A nanobody against a WYL domain-containing protein

The most distinctive residue of this site was a tryptophan, its broad ring carried on a strand just beyond a short, arginine-bearing loop. It belonged to our target, a WYL domain-containing protein from Acidithiobacillus ferriphilus, and the binder was a nanobody of 115 residues. All the structures and binding changes you will meet were computed, not measured.

The target sequence was: RTNLRFAVQGSPITLRVQAKLQIAHLLEERPIGAHQAIEARGRTWVTFRADVEDSEALRWWILSFGTGLKVLGPADLVKSLRETTAAMAKYYARRARETQPNMPAPKADIS

The starting nanobody was: QVQLQESGGGLVQAGGSLRLSCAASGSVSDLAVWTWYRQAPGKQREWVATMFDKDDIDYASSVEGRFTLSRDNAKNTVYLQMNSLKPEDTAVYYCNLLDGTGSYWGQGTQVTVSS

Computed backbone of the complex, before any changes:
Amino acid sequence: RTNLRFAVQGSPITLRVQAKLQIAHLLEERPIGAHQAIEARGRTWVTFRADVEDSEALRWWILSFGTGLKVLGPADLVKSLRETTAAMAKYYARRARETQPNMPAPKADIS
Amino acid sequence: QVQLQESGGGLVQAGGSLRLSCAASGSVSDLAVWTWYRQAPGKQREWVATMFDKDDIDYASSVEGRFTLSRDNAKNTVYLQMNSLKPEDTAVYYCNLLDGTGSYWGQGTQVTVSS
Repeated sequence: RTNLRFAVQGSPITLRVQAKLQIAHLLEERPIGAHQAIEARGRTWVTFRADVEDSEALRWWILSFGTGLKVLGPADLVKSLRETTAAMAKYYARRARETQPNMPAPKADIS
Repeated sequence: QVQLQESGGGLVQAGGSLRLSCAASGSVSDLAVWTWYRQAPGKQREWVATMFDKDDIDYASSVEGRFTLSRDNAKNTVYLQMNSLKPEDTAVYYCNLLDGTGSYWGQGTQVTVSS
């Protein structure tokens, strides 16, 4: 039985994540990887550890949960995710409205 | 490698207050999860409160409204402010720190609440 969503080749790591309850319920039913265990449980979050293969597919899988899954480690995976999410945040950051003396305020009209 | 030191336990009358501290030595991730547990003699360890983030703190229903978890990042220390203490709060209180490298436990601090 495989717990991976894609054919994955990578170095083994111990993944530690914090999942919102709805996602935690899914992960209990479909484990992330081998030796999955709960390491902290609250009312809004559950923290898991699991042994997985580190891969690009793992990063895409993690990102698919948006803010519902937070990676605690390993450190290099966290670094990769910080860089990716920071870049993504730039795409969607709201720009401060620029006001010029002779221009009317912009108005967004989407229909 | 992280080492934890709890302090602040003691004997207190019912209705009183105590503040527990859990200080971490070594490098602590800003993503670390801090949890307090307690264990009364002959009982299973009970979850008390977890700080997932400074703005995301969960409490067990038995302590909510009475206990407050806070953090001093400069000192790598979390605090559990315990107010309106009851005899059923009597236990050894354990601090746990969970980060990407593992789960780390302190040795515990005794809290005794007398009637």

Numbering ran sequentially along each chain, without an antibody scheme. At the outset, the binder's CDR1 placed Leu31 against target Lys70 and Val78, while its Asp30 paired with target Arg82. In CDR2, Phe52 and Asp56 met the tryptophan, Trp45, and Asp58 met the target's loop at Arg43 and Thr44. CDR3 reached target Arg16, Glu39, Thr47 and Leu72. Every replacement that follows was in the binder.

The first mutant combined Thr35→Gln in CDR1 with Leu98→Ile in CDR3, and was predicted to help binding greatly. Thr35 had made no lasting contact, whereas the longer glutamine hydrogen-bonded to the backbone of target Glu39 and rested against Ala40. Ile98 kept leucine's contact with Glu39 but left Thr47 and Leu72. Glutamine's reach was a plausible explanation, though neither replacement was tested alone. Both were carried forward.

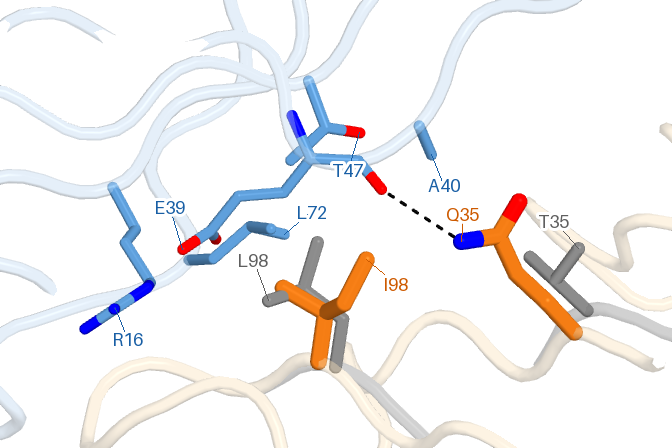
Thr35→Gln and Leu98→Ile near target Glu39, Ala40 and Thr47, with old side chains gray, new ones orange and target residues blue. Throughout, dashed lines are the polar contacts of just the one model drawn; a bond that most other predictions lack is treated as absent in the text.

With Asp99→Gln and Ser103→Asn, both in CDR3, the modelled binder appeared to bind more tightly. Position 99 only grazed target Arg16 either way. Ser103 had merely brushed Arg16 and Glu39, but asparagine lay against Glu39 and hydrogen-bonded to it, as suits an amide facing a carboxylate. The binder's Gly100 also gained a backbone hydrogen bond to Arg16. This became the best design so far.

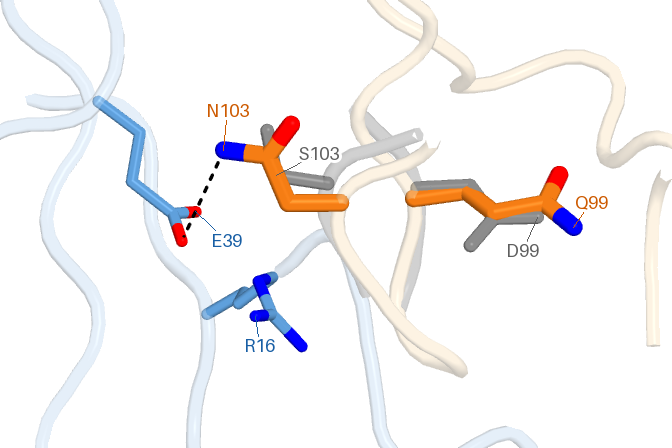
Asp99→Gln and Ser103→Asn beside target Arg16 and Glu39.

If Asp55→Gly in CDR2 and Gly100→Tyr in CDR3 were made, the prediction ran, the binder would bind far worse. Position 55 had no stable contact in either form. Tyr100 touched target Ala75 but lost glycine's backbone bond to Arg16, suggesting that a ring disturbed the loop's fit. Both were dropped.

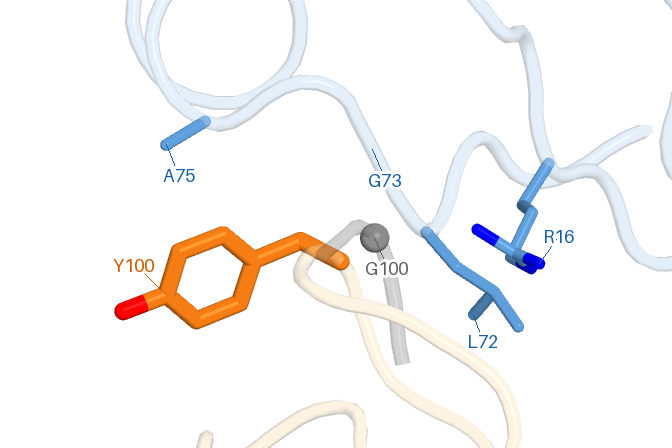
Gly100→Tyr with target Arg16, Leu72, Gly73 and Ala75.

Asp58→Ser with Ile98→Leu made the binder bind worse in the prediction. Serine kept the hydrogen bond to the backbone of target Arg43, but lost aspartate's snug fit against Gly42 and Arg43, along with its negative charge. Leu98 added a contact with Arg16, while the binder's Gln35 slipped off Ala40. Neither replacement was kept.

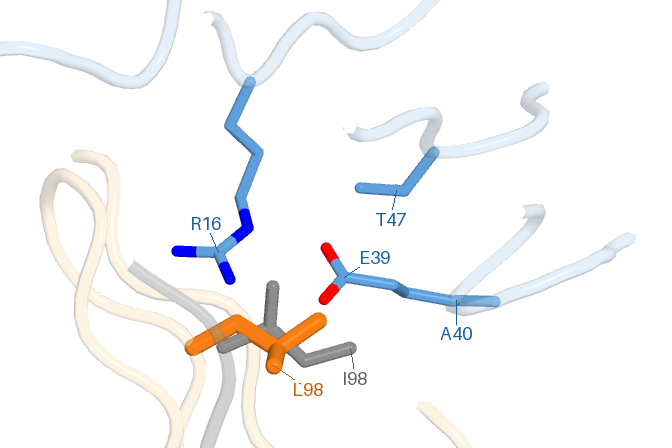
Ile98→Leu with target Arg16, Glu39, Ala40 and Thr47.

It seemed that Ile98→Met and Gly102→Ile, placed in the best design so far, were strongly unfavorable to predicted binding. Methionine added target Arg16 to its Glu39 contact, and Ile102 made a backbone hydrogen bond to Arg16, which glycine had only skimmed. Yet the binder's Gln35 lost both Glu39 and Ala40. Reshaping CDR3 may have displaced it, and the mutant was set aside.

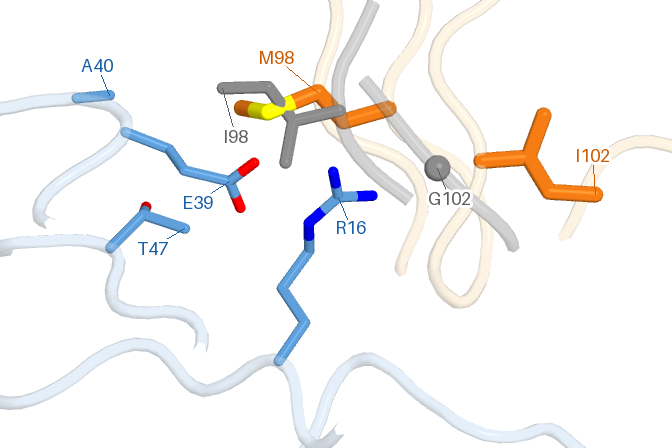
Ile98→Met and Gly102→Ile near target Arg16 and Glu39.

The mutant with Phe52→Asn and Asp56→Ala fell far below the best design so far in predicted binding. Phenylalanine had spanned target Gln18, Ala40, Gly42, Trp45 and Thr47. Asparagine hydrogen-bonded to Gln18 and, through its backbone, to Lys70, but of that patch covered only Gln18 and Trp45. Alanine could not keep aspartate's hydrogen bond to Trp45. The new polar contacts apparently did not repay these losses.

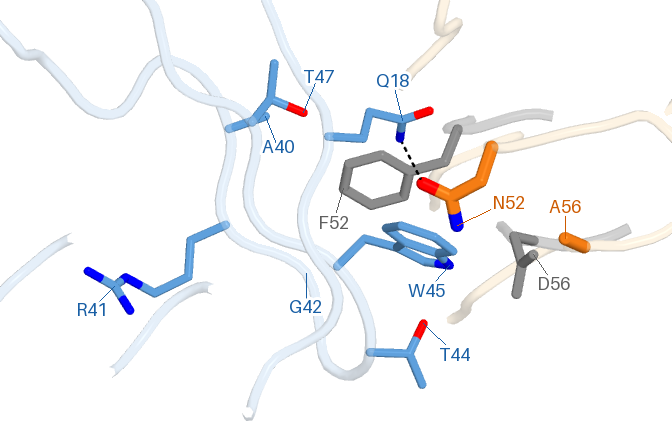
Phe52→Asn and Asp56→Ala around target Gln18, Ala40, Trp45 and Thr47.

The Leu31→Ile and Gln99→Arg replacements were predicted to hurt binding. Leucine had nestled against target Leu72 and Val78; isoleucine, branching closer to the backbone, met Lys70 and Leu72 instead. The neighboring Asp30 lost its salt bridge to target Arg82, so CDR1 had perhaps shifted away from the helix. Arg99, like glutamine, hardly touched Arg16. We kept neither.

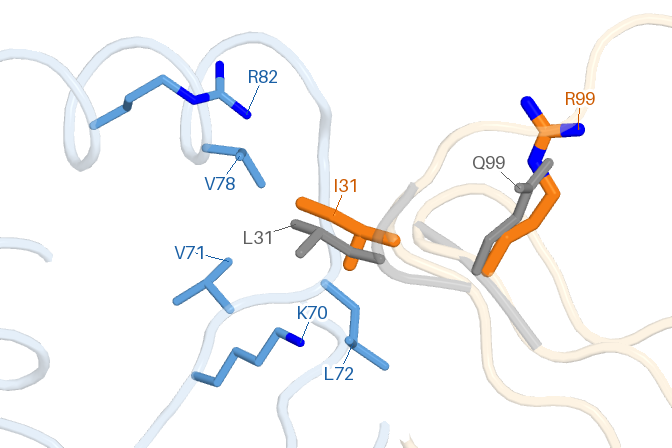
Leu31→Ile and Gln99→Arg, shown with target Lys70, Leu72, Val78 and Arg82.

With Asp56→Tyr and Asp58→Asn, the binder appeared in the model to bind less tightly. Tyrosine leaned on target Thr44 and Trp45 but gave up the hydrogen bond to Trp45. Asn58 still held Arg43 but left Gly42. Removing negative charge near an arginine may have contributed, and the aspartates stayed.

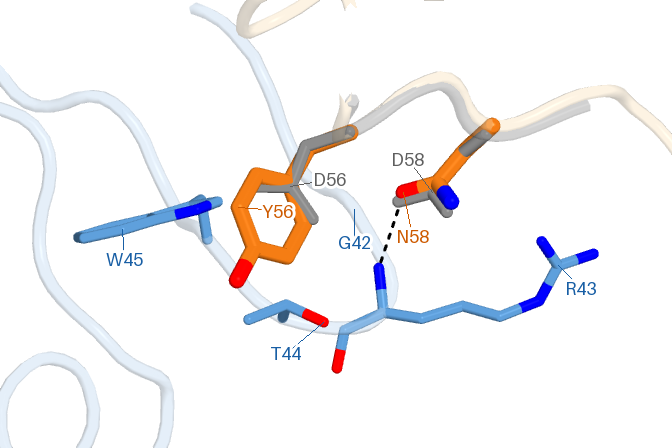
Asp56→Tyr and Asp58→Asn along target Gly42, Arg43, Thr44 and Trp45.

If Ile98→Leu and Gly102→Ser were made, the binder was expected to bind worse. Leucine again touched target Arg16 as well as Glu39, and serine gained a backbone bond to Arg16. Elsewhere, the binder's Leu31 left Leu72 and its Phe52 left Thr47. Extra contact at Arg16 again accompanied losses across the interface, and the pair was discarded.

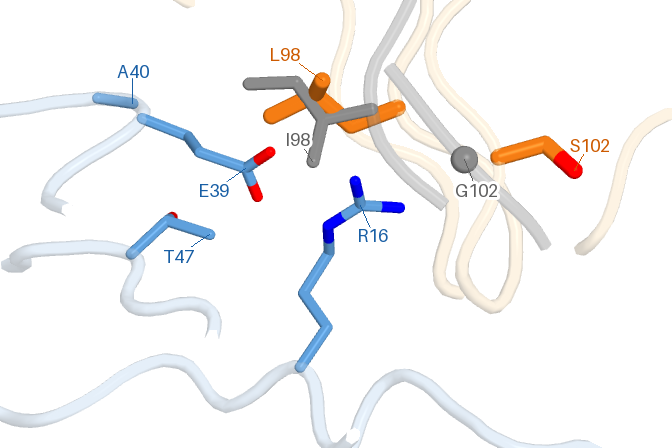
Ile98→Leu and Gly102→Ser near target Arg16, Glu39 and Thr47.

Gly102→Asn with Asn103→Gln made predicted binding far worse. Gly102 had sat at the edge of target Arg16 and Asn103 had bonded to Glu39, but the mutant could not be placed reliably on the target. There were therefore no new contacts to explain its rejection.

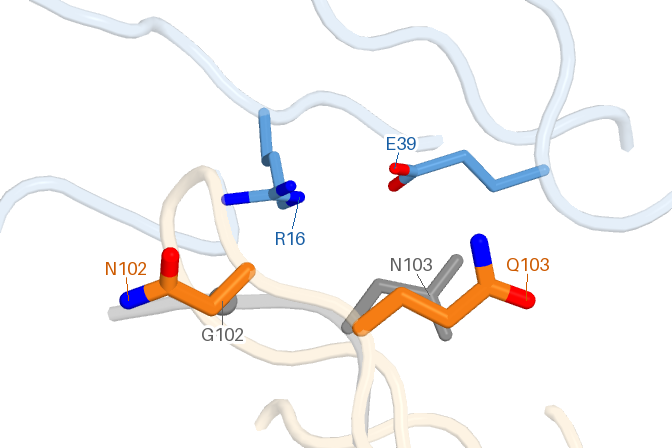
Gly102→Asn and Asn103→Gln laid onto the earlier design's pose, beside target Arg16 and Glu39.

Gln35→Tyr and Asp56→Glu seemed highly unfavorable to computed binding. Glutamate preserved the bond to target Trp45. Tyrosine stayed against Ala40 but traded the Glu39 backbone for hydrogen bonds to Gln18 and Thr47, while the binder's Phe52 lost Ala40 and Gly42. The added ring may have crowded Phe52, and neither replacement went forward.

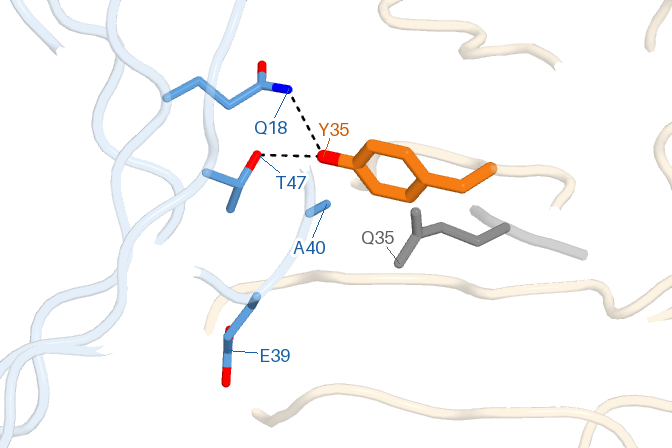
Gln35→Tyr among target Gln18, Glu39, Ala40 and Thr47.

Thr50→Tyr in CDR2, paired with Gly100→Phe, was predicted to underperform the best design so far by a wide margin. Thr50 had grazed target Ala40, and Gly100 had bonded to Arg16. No trustworthy pose emerged, so crowding was only a guess, though it fitted the earlier result with tyrosine at 100.

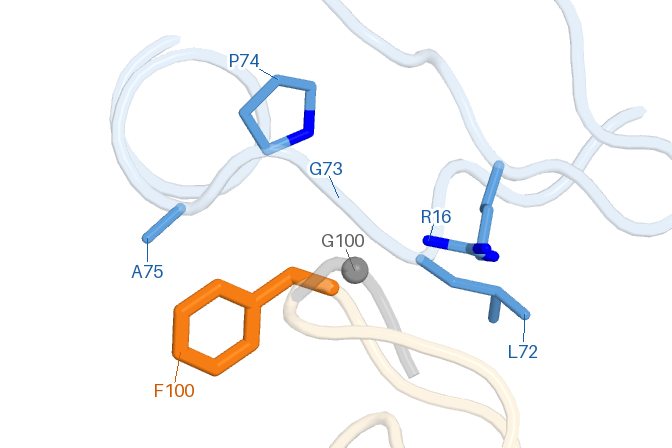
Gly100→Phe with target Arg16, Leu72, Gly73, Pro74 and Ala75.

The Thr50→Ile and Gly102→Phe replacements were predicted to hurt binding severely. The original residues had only brushed target Ala40 and Arg16, respectively, and the mutant's placement was too uncertain to interpret. Light contact evidently did not guarantee room for something larger.

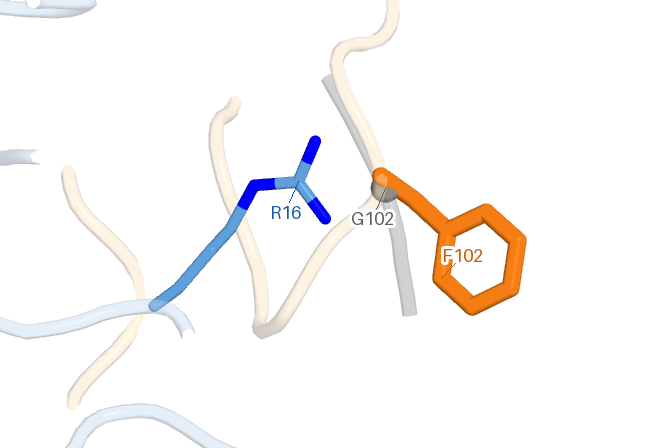
Gly102→Phe laid onto the earlier design's pose, next to target Arg16.

With Gln35→Asn and Tyr59→Lys, the modelled binder appeared to bind much less tightly. Lys59, in CDR2, retained the backbone hydrogen bond to target Arg43. Asparagine, a carbon shorter than glutamine, lost the Glu39 backbone and scarcely reached Ala40. Length probably mattered here, although lysine's positive charge near Arg43 could also have counted. Both were dropped.

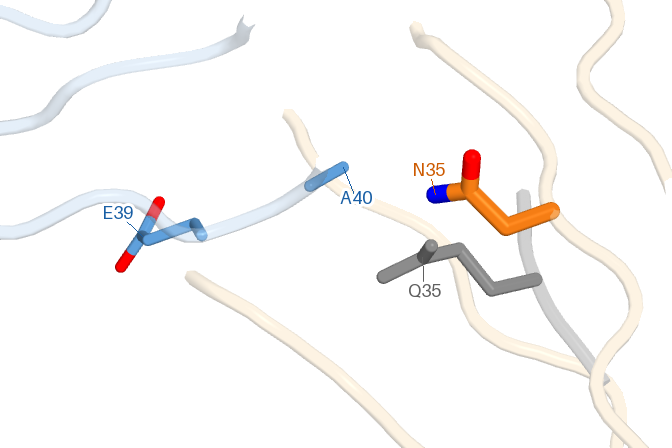
Gln35→Asn facing target Glu39 and Ala40.

If Asp58→Arg and Tyr59→Thr were made, the binder was expected to bind worse. Arginine lay along target Arg41, Gly42 and Arg43, moving its hydrogen bond from the backbone of Arg43 to that of Arg41, while Thr59 lost contact. A positive charge probably suited this basic loop poorly. The binder's CDR1 also let go of Val78 and Arg82, and the mutant was not kept.

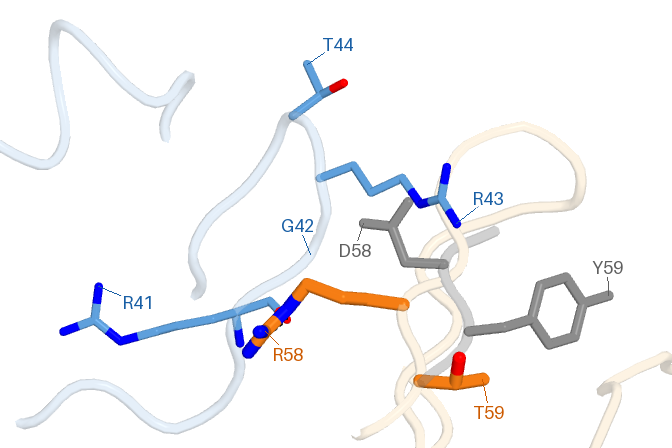
Asp58→Arg and Tyr59→Thr beside the target stretch from Arg41 to Thr44.

Lys54→Gly with Asp55→Gly, both in CDR2, made the binder bind better in the prediction. Neither original residue had held the target, and the glycines offered only a faint touch from Gly54 to Lys70. But the binder's Asp53 gained backbone hydrogen bonds to target Gln18 and Lys70, and its Phe52 reached Arg41, although Tyr59 lost its bond to Arg43. Glycine's flexibility may have let the loop settle closer. This became the best design so far, and its Gly55 suggested that Tyr100 had caused the earlier setback.

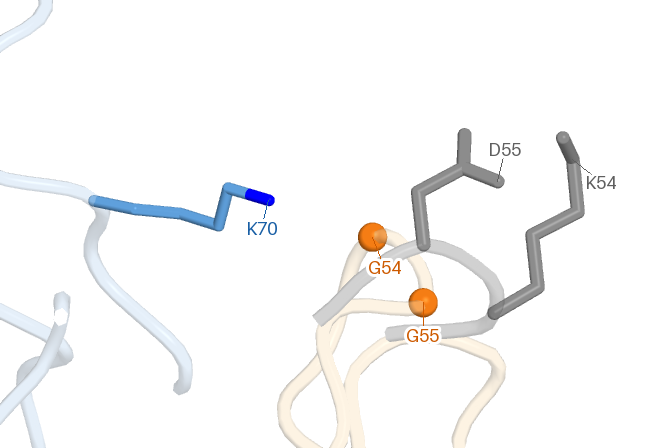
Lys54→Gly and Asp55→Gly near target Lys70, with the old binder laid onto the new pose.

Leu31→Asp and Asp58→Tyr, placed in that design, seemed deeply unfavorable to predicted binding. Leu31 had covered the nonpolar target residues Leu72 and Val78, and Asp58 had by now formed a salt bridge with Arg43. The mutant gave no dependable pose, so we could only infer that each replacement mismatched its partner's chemistry. Both were rejected.

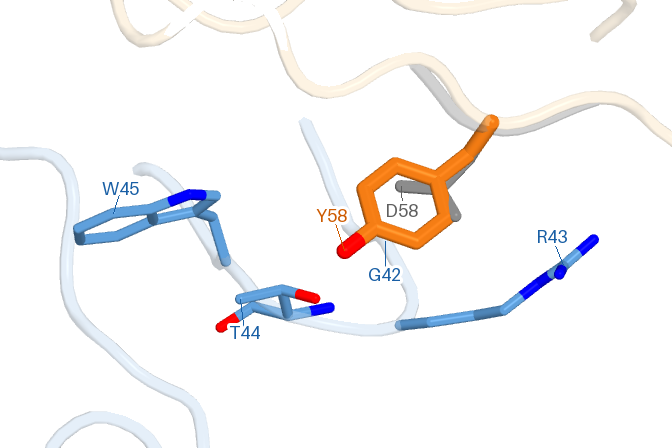
Asp58→Tyr laid onto the earlier design's pose, with target Gly42, Arg43, Thr44 and Trp45.

Phe52→Leu with Asp58→Gly trailed the best design so far by a large predicted margin. Leucine retained target Gln18, Ala40, Gly42 and Trp45 but missed Arg41 and Thr47. Glycine surrendered both the salt bridge and the hydrogen bond at Arg43. Both smaller residues covered less of the target, a likely reason for the drop.

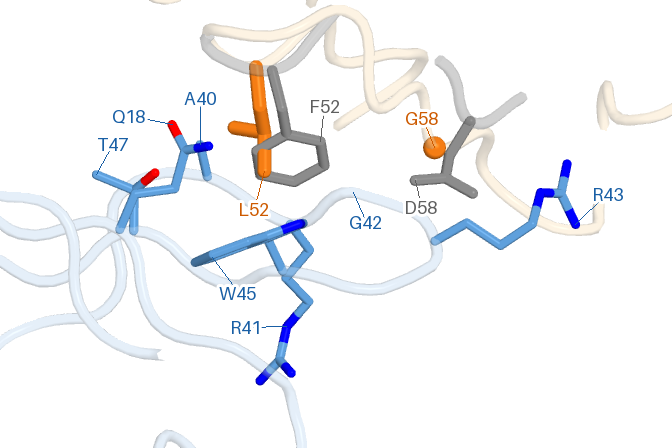
Phe52→Leu and Asp58→Gly with target Gln18, Arg41, Arg43, Trp45 and Thr47.

The Asp53→Ile and Thr101→Ser replacements were predicted to be about neutral for binding. Isoleucine kept the backbone bonds to target Gln18 and Lys70 and exchanged the Lys70 salt bridge for contact with Leu72, which the binder's Leu31 lost. Position 101 still just skimmed Arg16. The backbone at 53 apparently mattered more than its charge, and the best design so far stood.

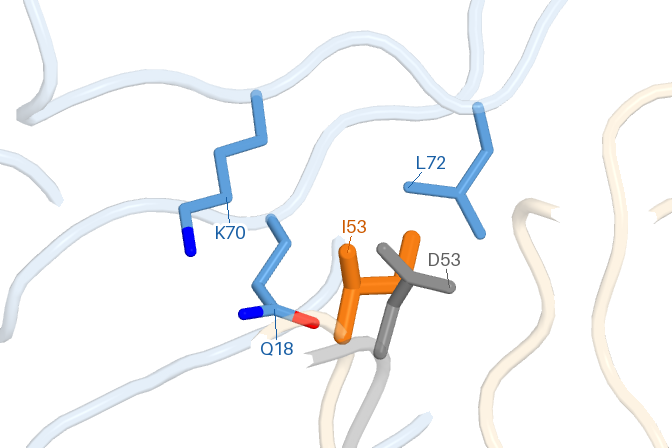
Asp53→Ile beside target Gln18, Lys70 and Leu72.

The best design overall thus carried Thr35→Gln, Lys54→Gly, Asp55→Gly, Leu98→Ile, Asp99→Gln and Ser103→Asn. It was predicted to bind far better than the start, with a confidently modelled interface.

Its sequence was: QVQLQESGGGLVQAGGSLRLSCAASGSVSDLAVWQWYRQAPGKQREWVATMFDGGDIDYASSVEGRFTLSRDNAKNTVYLQMNSLKPEDTAVYYCNLIQGTGNYWGQGTQVTVSS

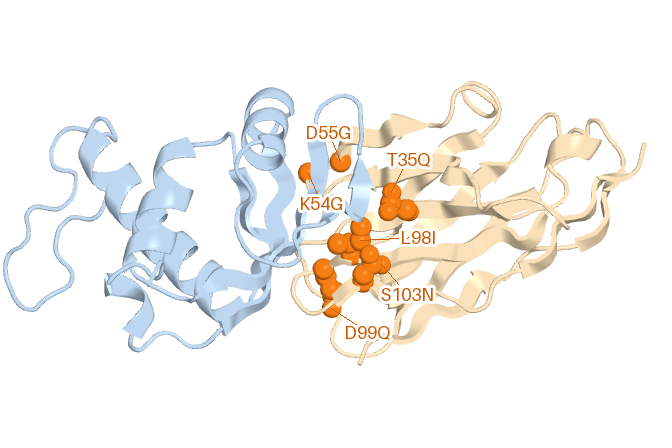
The final complex, target pale blue and binder pale orange, with side chains that differ from the start as orange spheres.

So what did this target want? Remembering that replacements came in pairs, the predictions favored a broad aromatic at binder position 52, spread across target Trp45 and its neighbors, with a hydrogen-bond acceptor at 56 facing that tryptophan. They favored acids at 58 and framework position 64 for target Arg43, and at 30 for Arg82, with leucine at 31 over Leu72 and Val78. Around target Glu39, they favored glutamine at 35 to reach its backbone, isoleucine at 98 to rest against it, and asparagine at 103 to bond with it. Glycines at 54 and 55 seemed to help the backbone of 53 meet target Gln18 and Lys70.

The predictions argued against rings at 100, any tested side chain at 102, added bulk at 50, a shorter or aromatic residue at 35, shrinking Phe52, and removing the acid at 58. They favored preserving those shapes and charges over simply adding contacts.